Sixteen substitutions in a nanobody loop against a STAS domain-containing protein

The chemical problem here is a mixed surface. The site on the target, a STAS domain-containing protein, combines a greasy patch of leucine, isoleucine and methionine with lysines and glutamates around it. A binder has to bury nonpolar side chains without stranding charges. The binder is a nanobody that meets this surface mainly through its long third loop, CDR3. All structures and verdicts below come from computation; no affinity was measured, so whether any of these designs really binds is unknown.

Target sequence: MAVEIKNSTLKFIDLVTVEDAEAIFNKLLEKKKIKIDMSQCKHIHTAILQLLMVFTPEIIKLPEDKDLKKWIIKE
Starting binder sequence: EVQLVESGGGLVQAGDSLRLSCTASGRTSSIKTTAWFRQAPGKEREFVSVIRWRDGSTDYADSVRGRFSISADSAKNTVYLQMNSLKPEDTAVYYCAVGTGGFRVSPELEEGYDHWGQGTQVTVSS

Predicted structure:
Amino acid sequence: MAVEIKNSTLKFIDLVTVEDAEAIFNKLLEKKKIKIDMSQCKHIHTAILQLLMVFTPEIIKLPEDKDLKKWIIKE
Amino acid sequence: EVQLVESGGGLVQAGDSLRLSCTASGRTSSIKTTAWFRQAPGKEREFVSVIRWRDGSTDYADSVRGRFSISADSAKNTVYLQMNSLKPEDTAVYYCAVGTGGFRVSPELEEGYDHWGQGTQVTVSS
């Protein structure tokens, strides 16, 4: 399961791909402030990263993967 | 690339006010977020306050909300922390930190900040 949706939190799990983009986009359009949990995220498609840069939801947990974490912190 | 210098710390009495300054130099145009953290003796460093340069939004730790105020002077590349109604529990070394990334990371996460100052001591006596 690539994305768990629980109330106002999107949890990214393992591989988050372009196939997840519509669900993520629709959730980000909601009026509530949406939070992102990347703690179990191992891989993420560039299209999803672009959604996060446009909507700027709060990332409350960072990925463990050093390269992905570095992109989140410095991009 | 970015250097941060804190100033304004000192010894004060409970109930007093202090204003801390964090002045940035170097590649300051890359700064997206500036935050204050503090570390009391024997404790872990903790988040105090944040200001985001893009929209001017601010946030505060619950322990300081209503007493501390963060502000910025972009012309001086300086962020201020106004600390009112100081308590002995506010005694700590205060650090400023900046983040340069384009993603919005929770302000409490120290990993979201890639440049840190040396710290300035604040001591509040009863």
């Amino acid at each position: 399961m690539a994305v768990e949706i629980k109330n106002s939190t999107l949890k990214f799990i393992d591989l988050v791909t372009v196939e997840d983009a519509e669900a993520i986009f629709n959730k980000l359009l909601e009026k509530k402030k949406i939070k992102i949990d990347m703690s179990q995220c191992k891989h993420i498609h560039t299209a999803i990263l672009q959604l996060l840069m446009v909507f700027t939801p709060e990332i409350i947990k960072l990925p463990e993967d050093k390269d992905l974490k570095k992109w989140i912190i410095k991009e | 690339e970015v250097q941060l210098v804190e100033s304004g710390g000192g010894l004060v009495q409970a109930g007093d006010s202090l204003r801390l300054s964090c002045t940035a130099s170097g590649r300051t145009s890359s700064i997206k977020t500036t935050a204050w953290f503090r570390q009391a003796p024997g404790k872990e460093r903790e988040f105090v306050s944040v200001i985001r340069w893009r929209d001017g939004s601010t946030d505060y730790a619950d322990s300081v909300r209503g007493r501390f105020s963060i502000s910025a002077d972009s012309a001086k590349n300086t962020v201020y922390l106004q600390m009112n109604s100081l308590k002995p529990e506010d005694t700590a070394v205060y650090y400023c930190a900046v983040g340069t990334g384009g993603f919005r990371v929770s302000p409490e996460l120290e990993e979201g900040y890639d440049h840190w100052g040396q710290g300035t001591q604040v001591t509040v006596s009863s």

On the target, the nonpolar part of the site includes L49, L52, M53, I59, I60, L62, I72 and I73, while E58, K69, K74 and E75 supply the charge. Residues are numbered sequentially along each chain. Each candidate was compared with the baseline, meaning the best design so far, which at first was the starting binder.

1. The first candidate carried F to H at position 103, in CDR3. In the baseline, F103 was the main nonpolar anchor, packed against the target's L49, L52, M53, I59, I72 and E75. Predicted binding verdict, F103H in the binder: worsened, by a large margin, so the baseline stayed. H103 had no lasting contact with the target. The backbone hydrogen bonds from G101 to I73 and from G102 to E75 also disappeared, as did the packing of R104 on P57, while S106 gained contact with I60. A likely reason is that histidine is smaller and more polar than phenylalanine, and so a poorer match for a greasy patch.

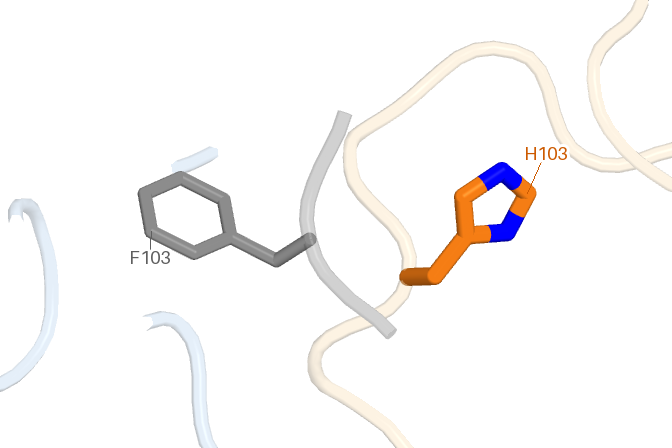
F103H, with the old binder laid onto the new pose, the old side chain in gray and the new one in orange; target residues are blue in these close-ups, but none is close enough to be drawn here. In every panel, a dashed line is a polar contact in that particular model; only those that persist from model to model count as bonds in the text.

2. The next substitution was S to V at position 106, also in CDR3. S106 packed on the target's E58, and its side chain hydrogen-bonded to E58 and to the backbone of I59; its own backbone made a further hydrogen bond with I59. Regarding the target, the S106V variant was predicted to be a worse binder than the running best, and it was not carried forward. V106 kept the backbone bond with I59 and packed on E58 and I60, but the side-chain hydrogen bonds were gone. Valine's extra bulk may have suited this spot poorly, though the contacts do not show that directly.

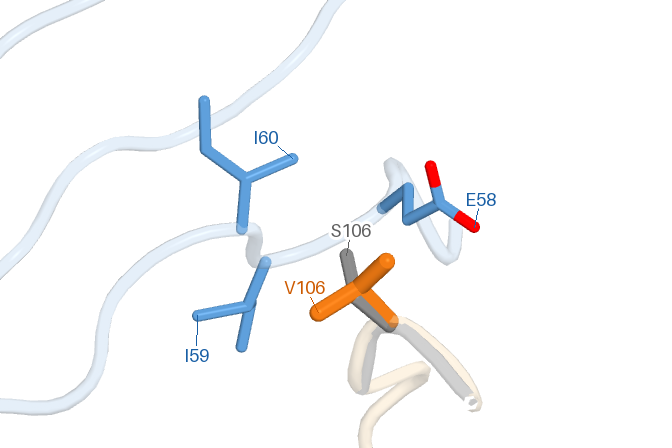
S106V beside the target's E58, I59 and I60.

3. Here the substitution was L to A at position 109, in CDR3. L109 made only light contact with the target's I59, I60 and L62. L109A on the binder: predicted binding well down vs. the running best, and the baseline was retained. The model gave no dependable placement for A109, so its new contacts cannot be read. The result is consistent with a need for nonpolar bulk near these residues, since alanine offers much less of it than leucine.

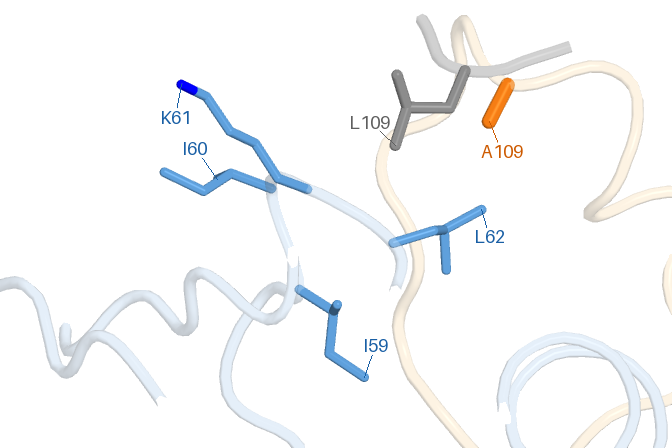
L109A near the target's I59, I60, K61 and L62.

4. This candidate carried E to D at position 111, in CDR3. E111 formed a salt bridge with the target's K69 and packed on K69 and L62. Predicted binding verdict, E111D in the binder: improved, and D111 became part of the baseline. The shorter acid kept the salt bridge but gave up the packing on L62 and K69, while L109 now packed on I60. Retaining the negative charge opposite K69 probably mattered, but the contacts do not fully explain why the shorter side chain should rank higher.

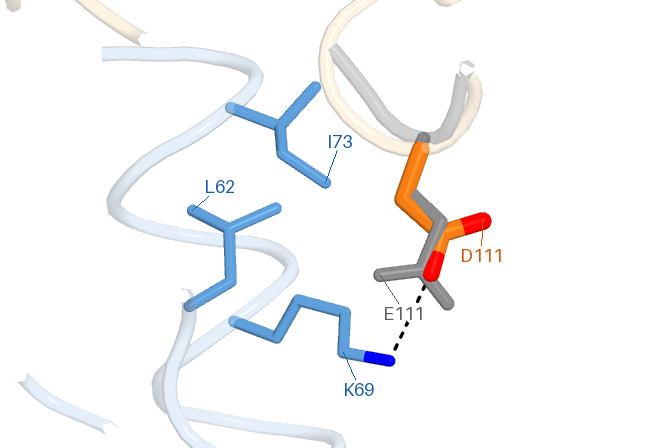
E111D near the target's L62, K69 and I73.

5. The same position was then changed again, from D to V at position 111. In the new baseline, D111 held the salt bridge with the target's K69. Regarding the target, the D111V variant was predicted to be a much worse binder than the running best, so D111 stayed. V111 packed on I73, but the salt bridge was lost, along with the backbone hydrogen bond from G101 to I73 and the packing of L109 on I60. The plainest inference is that valine, having no charge, could not pair with the lysine.

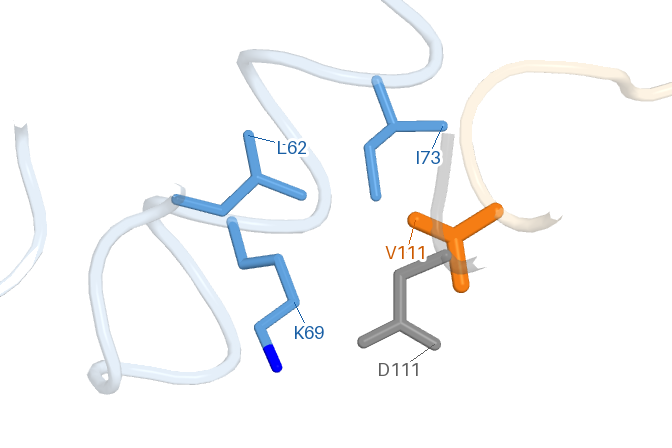
D111V near the target's L62, K69 and I73.

6. Next came G to K at position 101, in CDR3. G101 has no side chain to offer; its contribution was a backbone hydrogen bond with the target's I73. G101K on the binder: predicted binding far down vs. the running best, and the glycine was kept. K101 did find partners, packing on I72, I73 and K74 and hydrogen-bonding through its side chain to the backbone of K74, and D111 gained packing on L62. In exchange, the backbone bonds from position 101 to I73 and from G102 to E75 vanished, and R104 no longer packed on T56 or P57. A long side chain where there had been none probably disturbed the close approach of the loop.

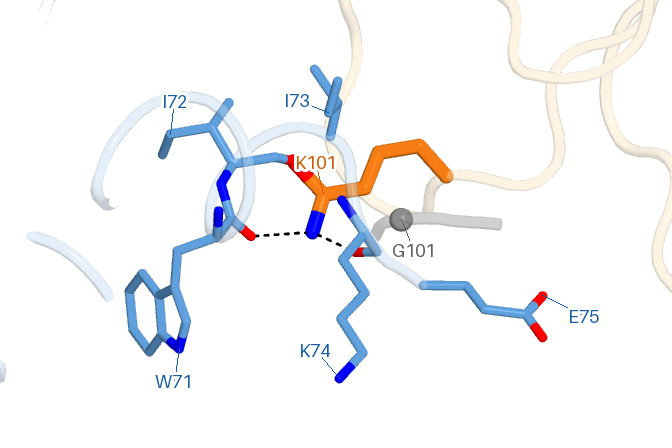
G101K near the target's W71, I72, I73, K74 and E75.

7. This substitution was T to F at position 100, in CDR3. T100 only grazed the target's I73 and K74. Predicted binding verdict, T100F in the binder: worsened, so the baseline did not change. F100 still made no more than slight contact, now with K74 alone, and L109 lost its packing on I60. The large aromatic ring apparently found no nonpolar surface to cover, although these small shifts explain the result only in part.

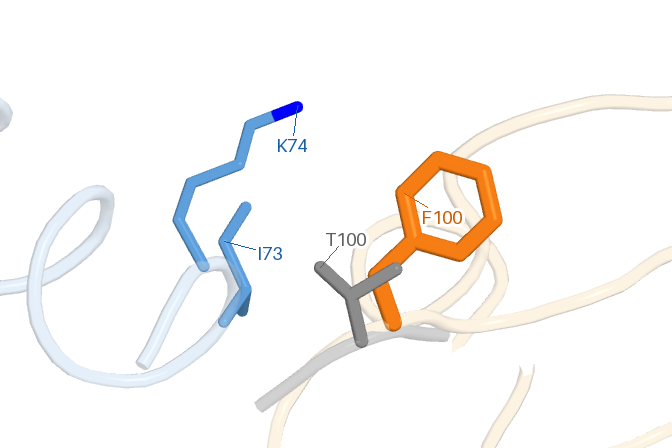
T100F beside the target's I73 and K74.

8. The next candidate carried D to R at position 114, in CDR3. In the baseline, D114 lightly touched the target's I73 and K74. Regarding the target, the D114R variant was predicted to be about as good a binder as the running best, and D114 was retained. R114 packed on I73. That nonpolar contact may have made up for exchanging an acid for a base close to K74.

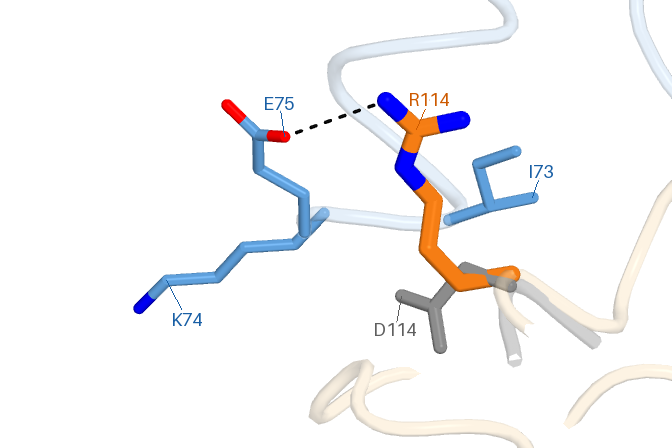
D114R near the target's I73, K74 and E75.

9. The substitution here was R to P at position 104, in CDR3. R104 packed on the target's T56, P57 and E58, and its backbone hydrogen-bonded with I59. R104P on the binder: predicted binding far down vs. the running best, and the arginine stayed. P104 kept the backbone bond and the packing on T56 but lost P57 and E58. S106 also stopped packing on E58, while the binder's E108 no longer sat close to that like-charged residue. Losing a positive side chain beside E58 is a reasonable explanation.

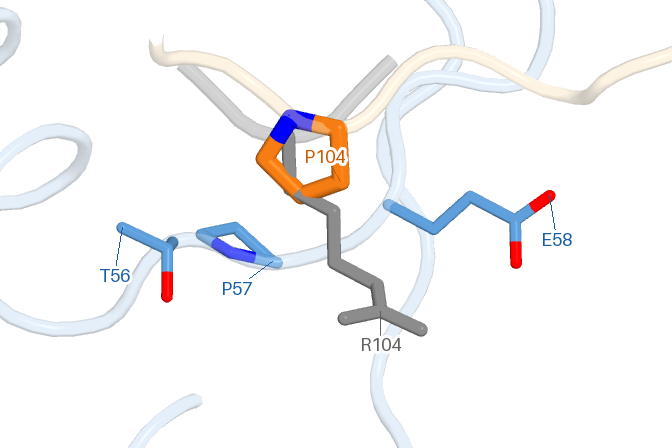
R104P near the target's T56, P57 and E58.

10. Position 104 was varied again, this time from R to I. The residue replaced was the same R104, with its packing on the target's T56, P57 and E58 and its backbone bond to I59. Predicted binding verdict, R104I in the binder: worsened, and the baseline was unchanged. I104 kept the backbone bond and packed on T56 and E58, but not on P57. Elsewhere, F103 lost L49, L109 lost L62, and E108 moved out of range of E58. Isoleucine supplies nonpolar bulk but no charge to complement E58, which again may be the weakness.

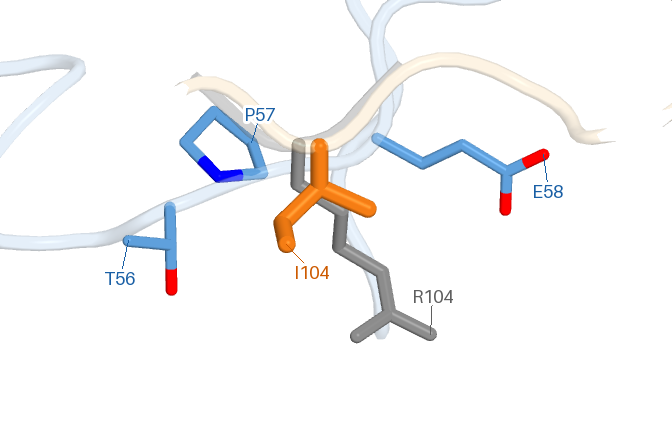
R104I near the target's T56, P57 and E58.

11. This candidate carried G to R at position 102, in CDR3. G102 contributed a backbone hydrogen bond with the target's E75. Regarding the target, the G102R variant was predicted to be a better binder than the running best, so R102 joined D111 in the baseline. R102 packed on M53, whereas the backbone bond to E75 and the packing of F103 on E75 were lost. The added side-chain contact with M53 may have outweighed those losses, but the contacts alone do not settle it.

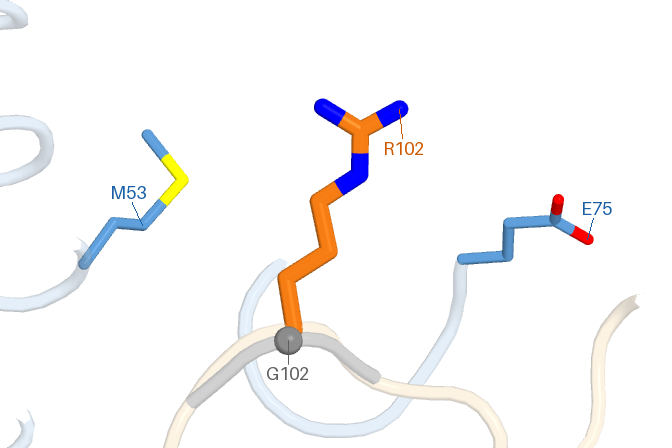
G102R near the target's M53 and E75.

12. With R102 in place, the substitution was D to E at position 111. D111 held the salt bridge with the target's K69. D111E on the binder: predicted binding roughly flat vs. the running best, and D111 was kept. E111 preserved the salt bridge and added packing on L62 and K69, while L109 lost its packing on I60. Both acids can pair with the lysine, which fits the lack of a clear difference; the earlier preference for aspartate did not show up clearly in this background.

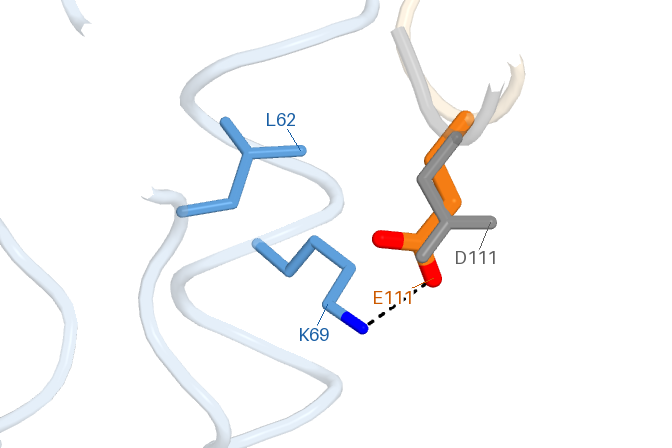
D111E beside the target's L62 and K69.

13. The next substitution was R to V at position 104. R104 still packed on the target's T56, P57 and E58 and still made its backbone bond with I59. Predicted binding verdict, R104V in the binder: worsened, by a large margin, so R104 remained. V104 kept the backbone bond but packed only on E58, and F103 lost L49. Like proline and isoleucine, valine brings no positive charge to E58.

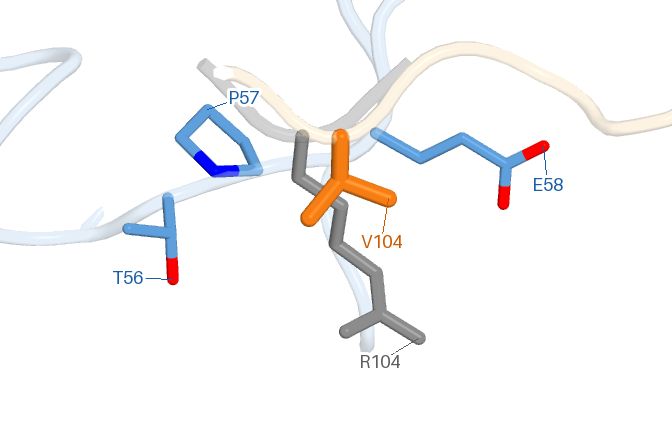
R104V near the target's T56, P57 and E58.

14. Position 106 was then changed from S to A. S106 packed on the target's E58, made side-chain hydrogen bonds to E58 and to the backbone of I59, and bonded with I59 through its own backbone. Regarding the target, the S106A variant was predicted to be about as good a binder as the running best, and S106 stayed. A106 kept the backbone bond and packed on E58 and I60, without the side-chain hydrogen bonds. Those bonds therefore seem to have counted for little in the prediction, and small size may be what alanine shares with serine and valine lacks.

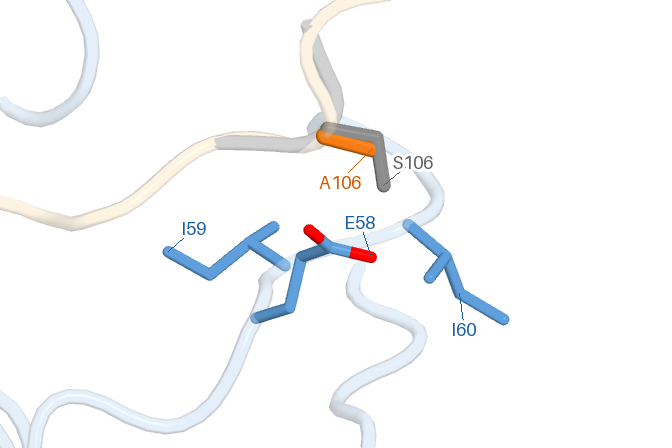
S106A beside the target's E58, I59 and I60.

15. This substitution lay in CDR1, the first loop: R to Q at position 27. R27 had no lasting contact with the target. R27Q on the binder: predicted binding about flat vs. the running best, and R27 was retained. Q27 made no lasting contact either, so removing the charge had little to act on.

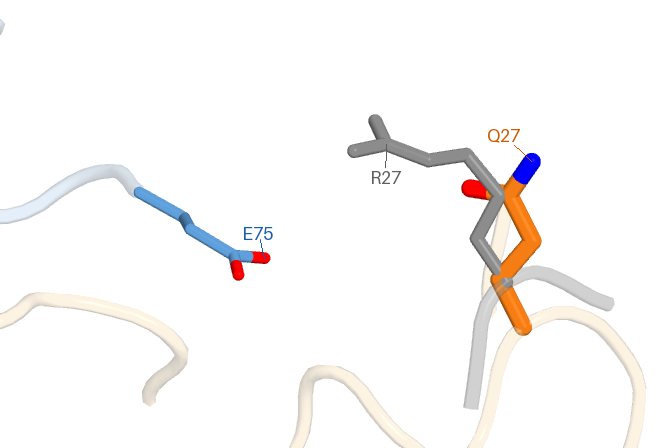
R27Q, with the target's E75.

16. The last candidate carried S to V at position 30, also in CDR1. S30 only brushed the target's E75. Predicted binding verdict, S30V in the binder: steady, with no clear change, so S30 was kept. V30 did pack on E75, but a nonpolar side chain against an acid probably gains little.

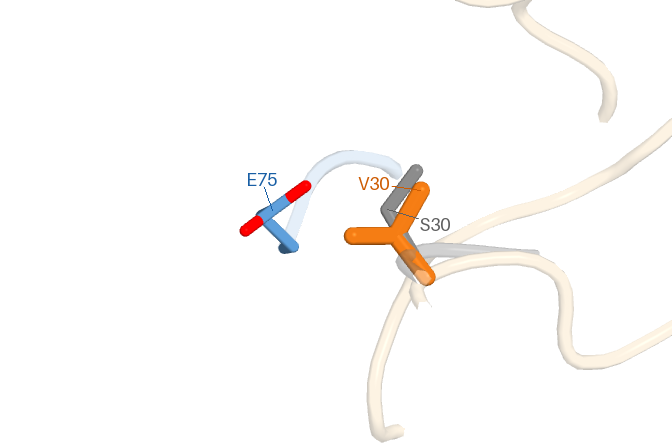
S30V beside the target's E75.

The overall best was therefore the baseline left by candidate 11, which carries E111D and G102R and was predicted to bind better than the starting design.

Final binder sequence: EVQLVESGGGLVQAGDSLRLSCTASGRTSSIKTTAWFRQAPGKEREFVSVIRWRDGSTDYADSVRGRFSISADSAKNTVYLQMNSLKPEDTAVYYCAVGTGRFRVSPELEDGYDHWGQGTQVTVSS

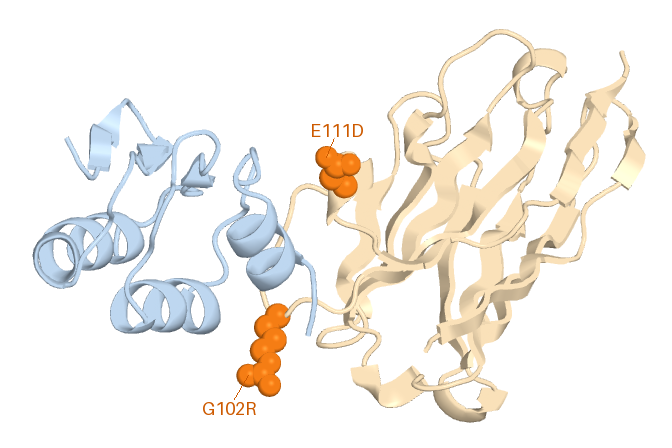
The whole final complex, with the target in pale blue, the binder in pale orange, and the side chains that differ from the start shown as orange spheres.

What the predictions favor is a CDR3 that fills the greasy patch and answers the charges beside it. Position 103 should be a large aromatic: phenylalanine covers L49, L52, M53, I59 and I72, and polar histidine lost that hold. Position 109 appears to want leucine's nonpolar bulk near I60 and L62, though the alanine model was too uncertain to show why. Position 104 favors arginine, which lies along T56, P57 and E58; proline, isoleucine and valine all fared worse even though each kept the backbone bond to I59. Position 111 needs an acid facing K69. Aspartate ranked above glutamate once and about level with it later, whereas uncharged valine did badly.

Size matters at the remaining loop positions. Lysine at 101 was costly, which favors keeping glycine there, yet at neighboring 102 arginine improved on glycine. Position 106 accepted serine or alanine but not bulkier valine, and phenylalanine at 100 brought no benefit. Positions 27, 30 and 114 tolerated the single change tried at each, so they look like weak levers. Above all, the predictions advise against removing the charge opposite K69 or E58, putting a polar residue into the nonpolar patch, or adding bulk where the loop's backbone meets the target, unless the new side chain finds a partner as R102 did with M53. Even that is no guarantee, because K101 also gained contacts and still ranked far lower.